The starting design was an antibody Fv modelled against translation initiation factor IF-1 1 from Cupriavidus metallidurans. Its heavy chain lay on a largely hydrophobic patch, and its light chain met charged and aromatic residues.

Target: MAKEELIEFGGVVSEALPDNRYRVTLENGVEIWAYASGKMQKHRIRILAGDRVTLEMSPYDLTKGRINFRHKS

Starting design: VH: QVQLQESGPGLVKPSQTLSLTCSFSGFSSSPGLSQDGWIRQPSGKGLEWLAHILFDEILLYNPSLKSRLTISKDTSKNQVSLKITSVTAADTAVYFCAHTIFVAGGKLYWGQGTLVTVSS VL: DIQMTQSTSSLSASVGDRVTITCRASQSIDNSLNWYQQKPGKAVKLLIYYTNELASGVPSRFSGSGSGTDYTLTISSLQQEDFATYFCQQTYDGPPTFGQGTKLEIK

A model of the two together, with the target as the first chain:
Amino acid sequence: MAKEELIEFGGVVSEALPDNRYRVTLENGVEIWAYASGKMQKHRIRILAGDRVTLEMSPYDLTKGRINFRHKS
Amino acid sequence: QVQLQESGPGLVKPSQTLSLTCSFSGFSSSPGLSQDGWIRQPSGKGLEWLAHILFDEILLYNPSLKSRLTISKDTSKNQVSLKITSVTAADTAVYFCAHTIFVAGGKLYWGQGTLVTVSS
Amino acid sequence: DIQMTQSTSSLSASVGDRVTITCRASQSIDNSLNWYQQKPGKAVKLLIYYTNELASGVPSRFSGSGSGTDYTLTISSLQQEDFATYFCQQTYDGPPTFGQGTKLEIK
């Protein structure tokens, strides 16, 4: 099975939006739009502004990121 | 104002190499998180993704065409190029370049397209 | 590759109508579905990303919905400038693939 090549970024949540969507400021200062992974939604992981997150992006689509991990502070 | 303009040969003979150039301007001083690529549309048909170059270093090609495609970027000239080798009539299409900027919602810009006809 | 099917190739409607355009994926794409507008002689425009997120500068009469394999674009009150061809695109896996397009014509 070929692995999908995903691009991983760290960032800090700037704003929580409805329906498990977020604005995230990446380490380089760029703000992107992101959504919580299905796994995170199923486990009901709460993501709030100020949380540090890891996200992944498809190299085929740079319009969105997927949050796959919330770091404990 | 972001602008993209494709430039191509118009007519190419079968078995030759098709070369396309996209010139782009009007980008802000945003960080260098971007994607440049090529999409084509045969007459009366749907869109087909060809290739992307990410962050000026990661190259991605449509697997069905990968052996014939080469994408490259000249950042000093703000140009992205595509070559397609060994062309046939099936490569006749309007060719679009596209640029995506990593910002909230992603800013996606397309050129107006350039027609390339492969004919004897 | 994930195949995207727009079952309607053309659709006739009048200004003011509510229009729905559908798109079906050959497998679940987890809402990684974009909508584009193409007018003759003009650059293609992103309308909607991630199923229902309105792209910047796009009028609110455009909306998207769907999940799994079935997705729709809705124009709530058609305007003169909305006559165009509309494409869906998946960006979930493999090469990005597009539907064949739905041409929206006046009347």

All structures and effects on binding were computed predictions, not measurements. Numbering is sequential along each chain. Binder residues are marked heavy or light, and all others are the target's.

Heavy Leu33, Leu54, Phe55 and Phe102 together covered Ile7, Phe9, Val30, Ile32, Met57, Pro59 and Leu62, while heavy Trp49, heavy Leu60 and light Pro96 gathered around Tyr60. Light Tyr50 and Glu53 engaged Arg21 and Trp33, and light Thr91 hydrogen-bonded to Asp61 and Lys64.

In the first step, light Asp30→Ile was predicted to rank below the starting design, which remained the current lead. The CDR-L1 aspartate had only grazed Arg66, and the variant could not be placed reliably. A weak charge attraction may have been lost.

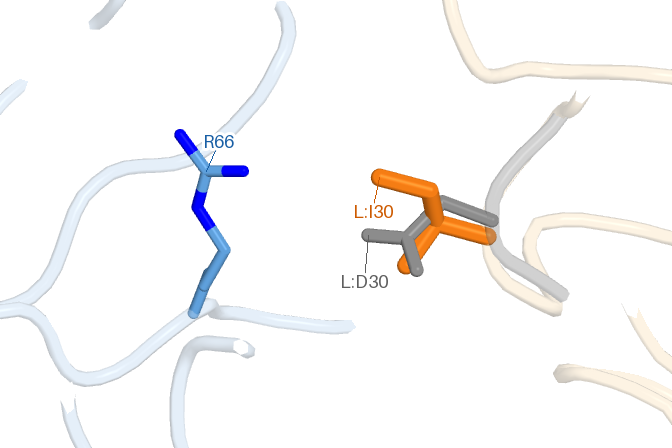
Light Asp30→Ile near Arg66, laid onto the earlier design's pose, with the old side chain gray, the new one orange and target residues blue. Only one of the repeated predictions is pictured each time, with dashes for its possible hydrogen bonds; the text follows the consensus of the predictions, so the two can differ.

Heavy Leu54→Lys seemed to hurt predicted binding badly. The CDR-H2 leucine had rested against Ile7, Pro59 and Leu62. No dependable pose emerged for lysine, whose charge was probably costly to bury among these nonpolar residues.

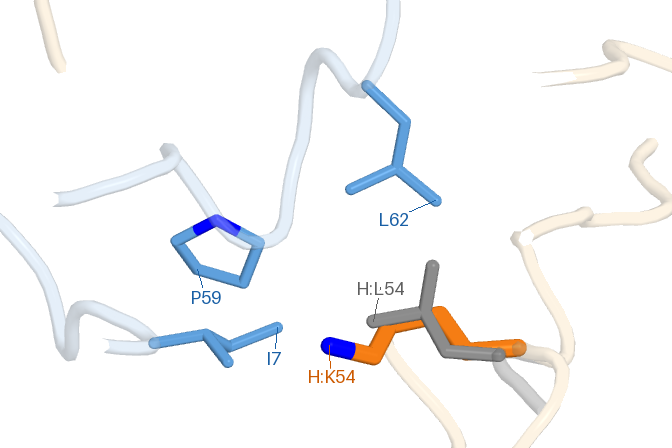
Heavy Leu54→Lys with Ile7, Pro59 and Leu62.

Once heavy Ala104→Asn was in the sequence, expected affinity was much higher, and the variant became the current lead. This CDR-H3 position exchanged a backbone hydrogen bond with Glu31 for one to Arg23. Heavy Gly105 took over the Glu31 pairing and heavy Gln35 bonded to the Leu62 backbone, although heavy Phe102 left Met57. The richer polar network plausibly explained the gain.

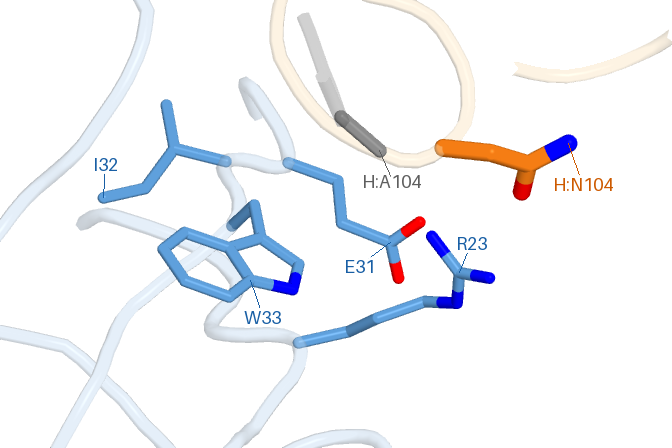
Heavy Ala104→Asn with Arg23, Glu31, Ile32 and Trp33.

Prediction placed heavy Asn104→Asp far below the current lead. The Arg23 bond gave way to no stable contact, and heavy Gln35 lost its bond to Leu62. Although aspartate might have attracted the arginine, repulsion from nearby Glu31 may have prevailed.

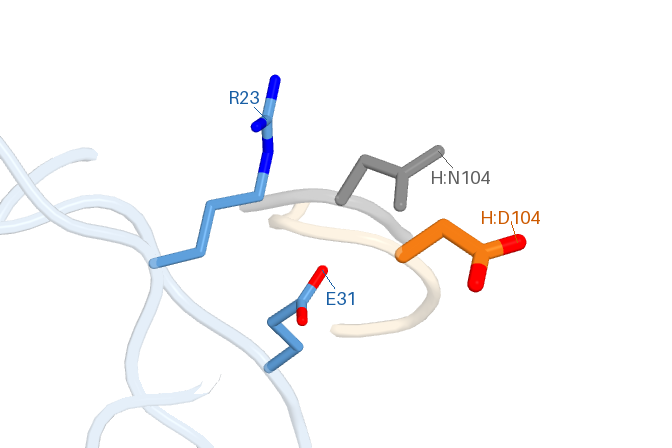
Heavy Asn104→Asp with Arg23 and Glu31.

Heavy Leu54→Ile + light Ser32→Trp + light Thr91→His appeared to weaken modelled binding greatly. The isoleucine kept Leu62 but lost Pro59. The tryptophan lay against Tyr35 and Lys64, where serine had only brushed the lysine, and the histidine side chain bonded to Asp61 and Thr63 instead of Asp61 and Lys64. Light Tyr50 lost Trp33 and Tyr35, suggesting crowding, but this step could not single out a cause.

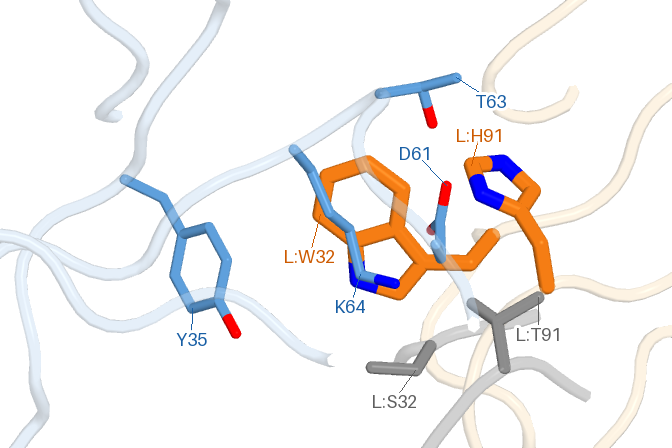
Light Thr91→His and light Ser32→Trp with Tyr35, Asp61, Thr63 and Lys64.

With heavy Leu54→Ile alone, predicted affinity was essentially unchanged, and leucine was retained. Both isomers contacted Pro59 and Leu62, so either aliphatic shape seemed to serve. This pointed toward the light-chain replacements as the source of the preceding loss.

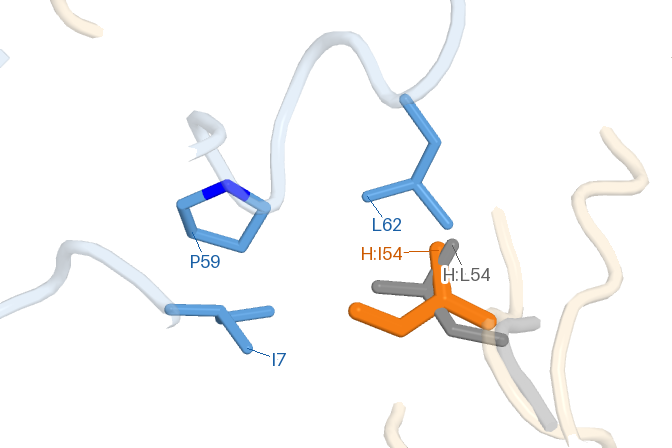
Heavy Leu54→Ile with Ile7, Pro59 and Leu62.

Heavy Gly106→Leu was computed to fall far below the current lead. Glycine had skimmed Glu31, Ile32, Trp33 and Thr63, whereas leucine pressed on Thr63. Heavy Leu33 shifted from Val30 to Leu26 and Met57, and Leu62 lost both its bond to heavy Gln35 and its contact with heavy Phe102. The added bulk probably disturbed the seating of CDR-H3.

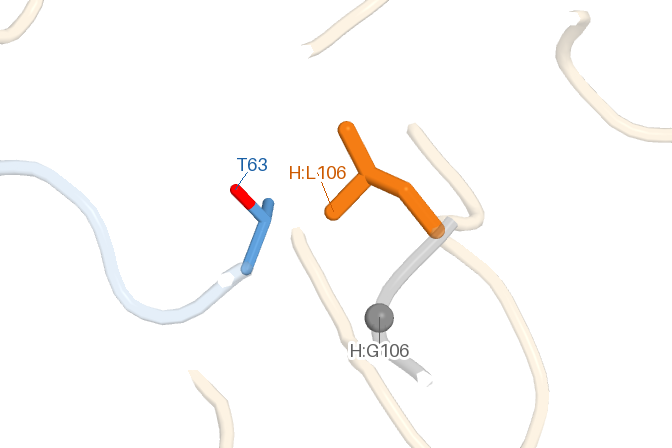
Heavy Gly106→Leu with Thr63.

Heavy Thr100→Asn + heavy Gly105→Asp + light Ser32→Ile seemed to impair predicted binding. Heavy residue 100 stayed at the margin near Thr63, the aspartate traded glycine's backbone pairing with Glu31 for a salt bridge to Arg23, and the isoleucine settled against Lys64. Hydrogen bonds were also gained elsewhere, so the contacts did not readily explain the decline.

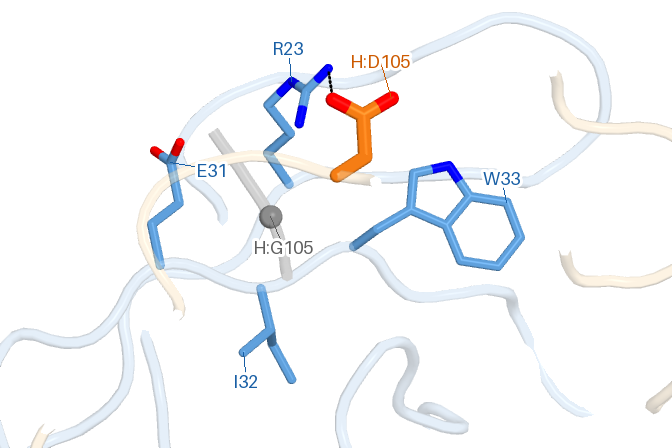
Heavy Gly105→Asp with Arg23, Glu31, Ile32 and Trp33.

Once heavy Gly106→Tyr + light Asp93→Glu + light Pro95→Gln were introduced, expected affinity was much lower. All three original residues had made only glancing contacts, the light-chain pair with Ala2 and Tyr60 respectively, and the variant's pose was uncertain. A lack of room at heavy position 106 would agree with the leucine result, although the tyrosine was not tested alone.

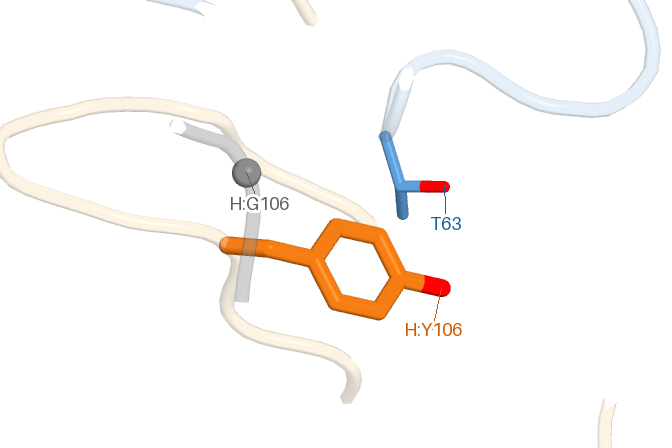
Heavy Gly106→Tyr with Thr63.

The predicted ranking put light Tyr50→Phe far below the current lead. Both rings met Arg21, Trp33, Tyr35 and Lys64 from CDR-L2, but heavy Gln35 lost its packing against Leu62 and heavy Gly105 its pairing with Glu31. The hydroxyl may suit these partly charged surroundings, though the local contacts did not account for so large an effect.

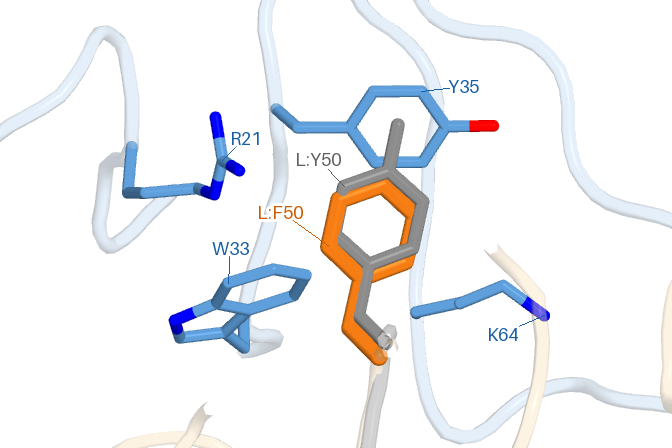
Light Tyr50→Phe with Arg21, Trp33, Tyr35 and Lys64.

Light Ser32→Asp appeared to help modelled binding and joined heavy Asn104 in the current lead. Where serine had scarcely reached Lys64, the CDR-L1 aspartate formed a salt bridge with it and bonded to the Met1 backbone. Light Tyr92 also gained contact with Ala2. Charge complementarity was the likely benefit, one that neither tryptophan nor isoleucine could offer.

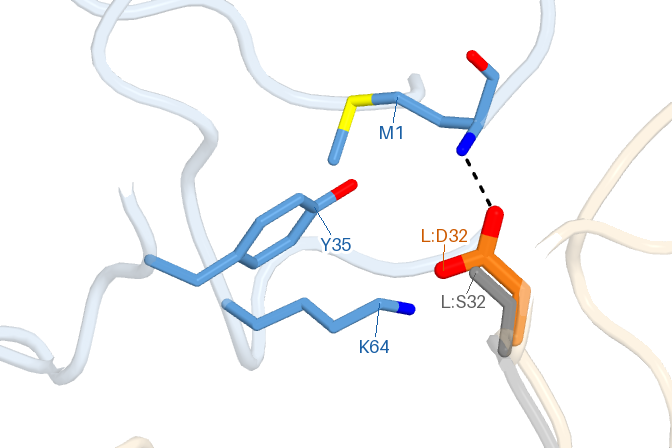
Light Ser32→Asp with Met1, Tyr35 and Lys64.

With light Gly94→Pro in place, predicted affinity was about the same, and the replacement was not adopted at this step. The CDR-L3 proline sat against Tyr60, which glycine had hardly touched, but packing with Met1 and Ala2 was lost elsewhere. These changes may have cancelled out.

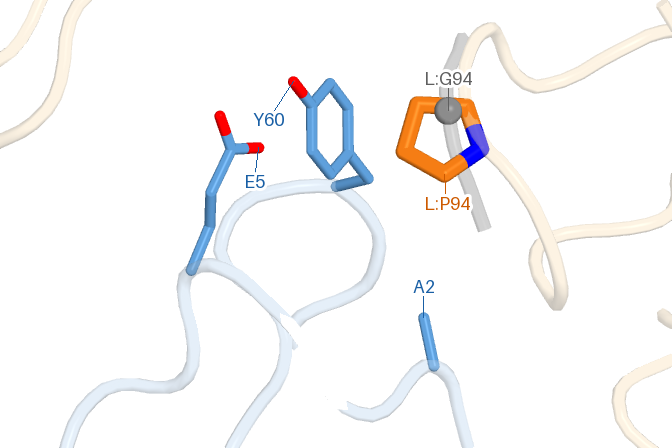
Light Gly94→Pro with Ala2, Glu5 and Tyr60.

Heavy Gln35→Lys was predicted to rank below the current lead. This CDR-H1 position still leaned on Leu62, but its hydrogen bond moved from the backbone of Leu62 to that of Tyr60. Heavy Phe102 also shifted from Val30 to Ile32 and Met57. A neutral amide was perhaps easier to accommodate beside the hydrophobic patch than a charge.

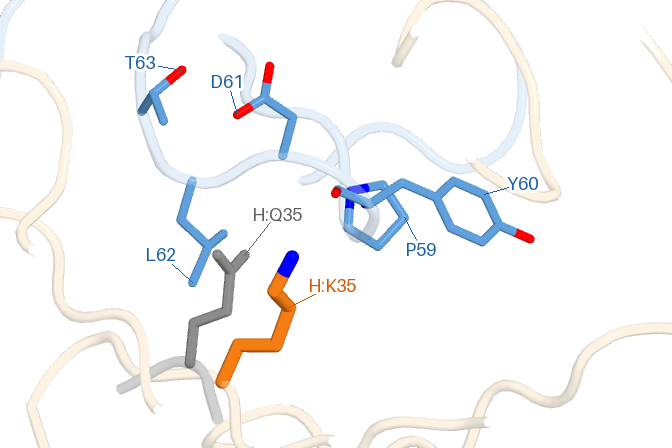
Heavy Gln35→Lys with the target loop from Pro59 to Thr63.

Light Thr91→His, now on its own, seemed to damage predicted binding severely. Threonine had hydrogen-bonded to Asp61 and Lys64, whereas the variant gave no trustworthy pose. The larger ring probably fitted this polar site poorly, and it may have contributed to the loss in the earlier combination.

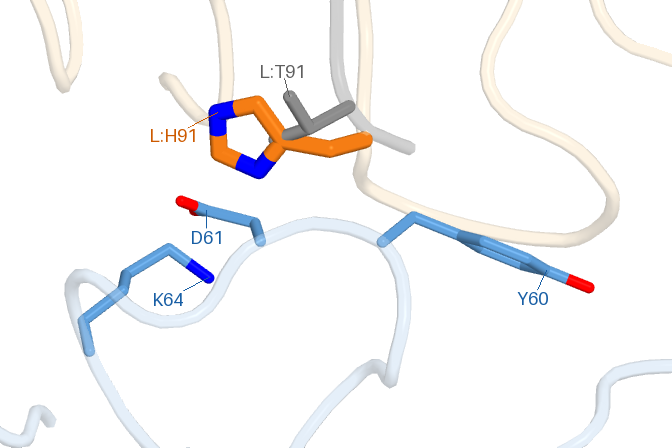
Light Thr91→His with Tyr60, Asp61 and Lys64.

Once heavy Pro31→Tyr + heavy Leu33→Val + heavy Val103→His were present, expected affinity was lower. The tyrosine lost proline's backbone bond to Asn28 and found no lasting partner. The shorter valine at heavy position 33 kept Val30 but lost Phe9, and heavy residue 103 remained on the fringe of Glu31. Heavy Phe55 also left Ile7, so thinner hydrophobic coverage was a plausible cause, though no replacement was isolated.

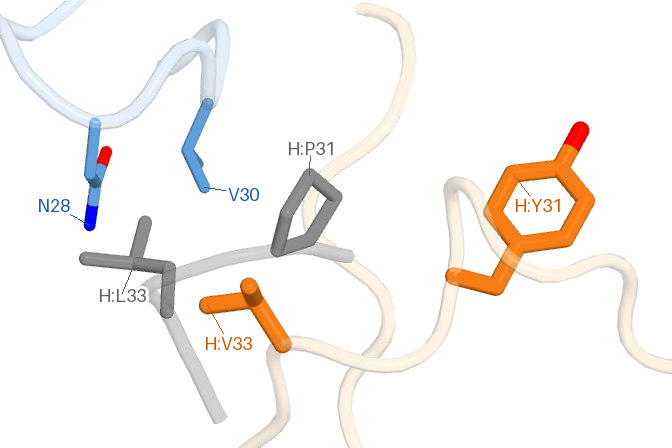
Heavy Leu33→Val and heavy Pro31→Tyr with Asn28 and Val30, the old binder laid onto the new pose.

Prediction placed light Glu53→Tyr far below the current lead. Glutamate had formed a salt bridge with Arg21 and lain against Trp33. Tyrosine touched Arg21 and bonded to the Asp19 backbone, but could not pair with the arginine's charge, which was probably the main cost. In addition, light Tyr50 lost Trp33, light Thr91 lost its bond to Lys64, and light Asp93 approached the like-charged Glu5.

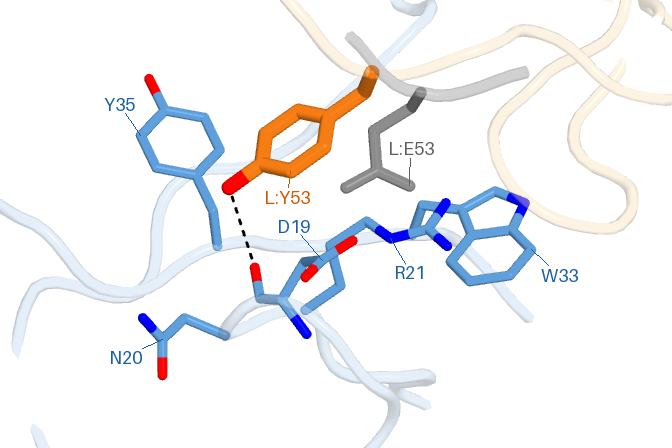
Light Glu53→Tyr with Asp19, Arg21 and Trp33.

Heavy Leu33→Tyr + heavy Asn104→Ala + light Gly94→Pro appeared to strengthen modelled binding, and all three were carried forward. The tyrosine kept Phe9 and reached Leu26 instead of Val30. The restored alanine gave up Arg23, paired with the Glu31 backbone and touched Ile32, while the proline met Ala2 and Tyr60. Heavy Phe102 gained Phe9, Leu26 and Ile32. Fuller hydrophobic packing may have outweighed losses such as the bond from heavy Gln35 to Leu62, but the credit belonged to the combination.

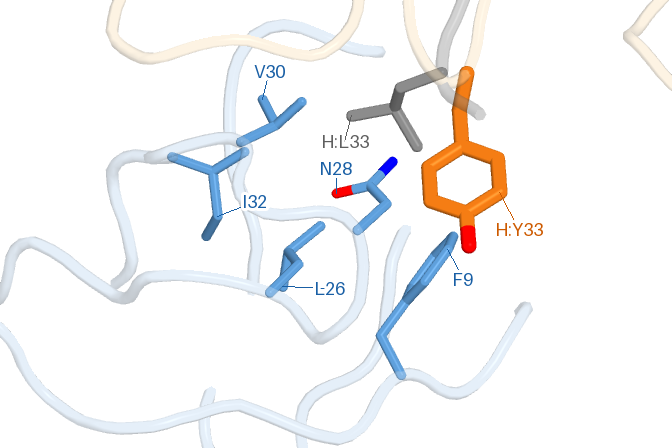
Heavy Leu33→Tyr with Phe9, Leu26, Val30 and Ile32.

This last variant was the best of the series, with a confidently modelled interface and a predicted rank far above the start. It differed from the start by heavy Leu33→Tyr + light Ser32→Asp + light Gly94→Pro.

Final design: VH: QVQLQESGPGLVKPSQTLSLTCSFSGFSSSPGYSQDGWIRQPSGKGLEWLAHILFDEILLYNPSLKSRLTISKDTSKNQVSLKITSVTAADTAVYFCAHTIFVAGGKLYWGQGTLVTVSS VL: DIQMTQSTSSLSASVGDRVTITCRASQSIDNDLNWYQQKPGKAVKLLIYYTNELASGVPSRFSGSGSGTDYTLTISSLQQEDFATYFCQQTYDPPPTFGQGTKLEIK

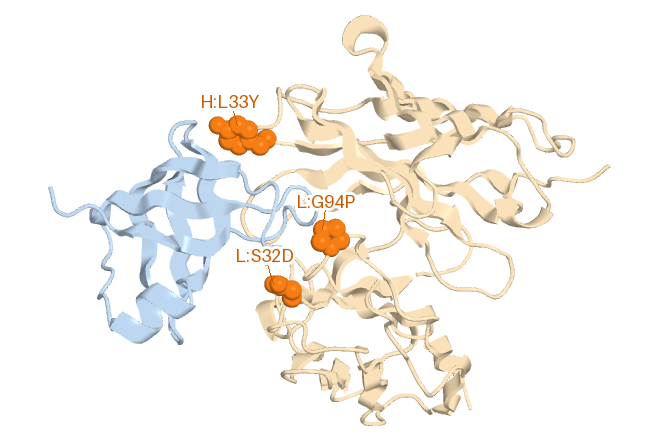
The whole final complex, with the target pale blue, the binder pale orange and side chains that differ from the start as orange spheres.

Overall, the predictions favored a heavy chain that covered the hydrophobic patch around Phe9, Leu26, Ile32 and Leu62, using Phe102, a large side chain at position 33, an aliphatic one at 54 and a neutral glutamine at 35. They also favored CDR-H3 backbone pairing with Glu31, and glycine at heavy 106. At heavy 104, asparagine was much preferred as a single replacement, yet alanine served in the best combination. From the light chain they favored acidic residues at 32 and 53, facing the target's Lys64 and Arg21, along with tyrosine at 50 against Trp33 and threonine at 91 against Asp61. Proline at light 94 added to the packing around Tyr60 but was neutral alone.

The predictions disfavored lysine at heavy 35 or 54, aspartate at heavy 104, bulk at heavy 106, histidine at light 91, and loss of the light Tyr50 hydroxyl or of the acids at light 30 and 53.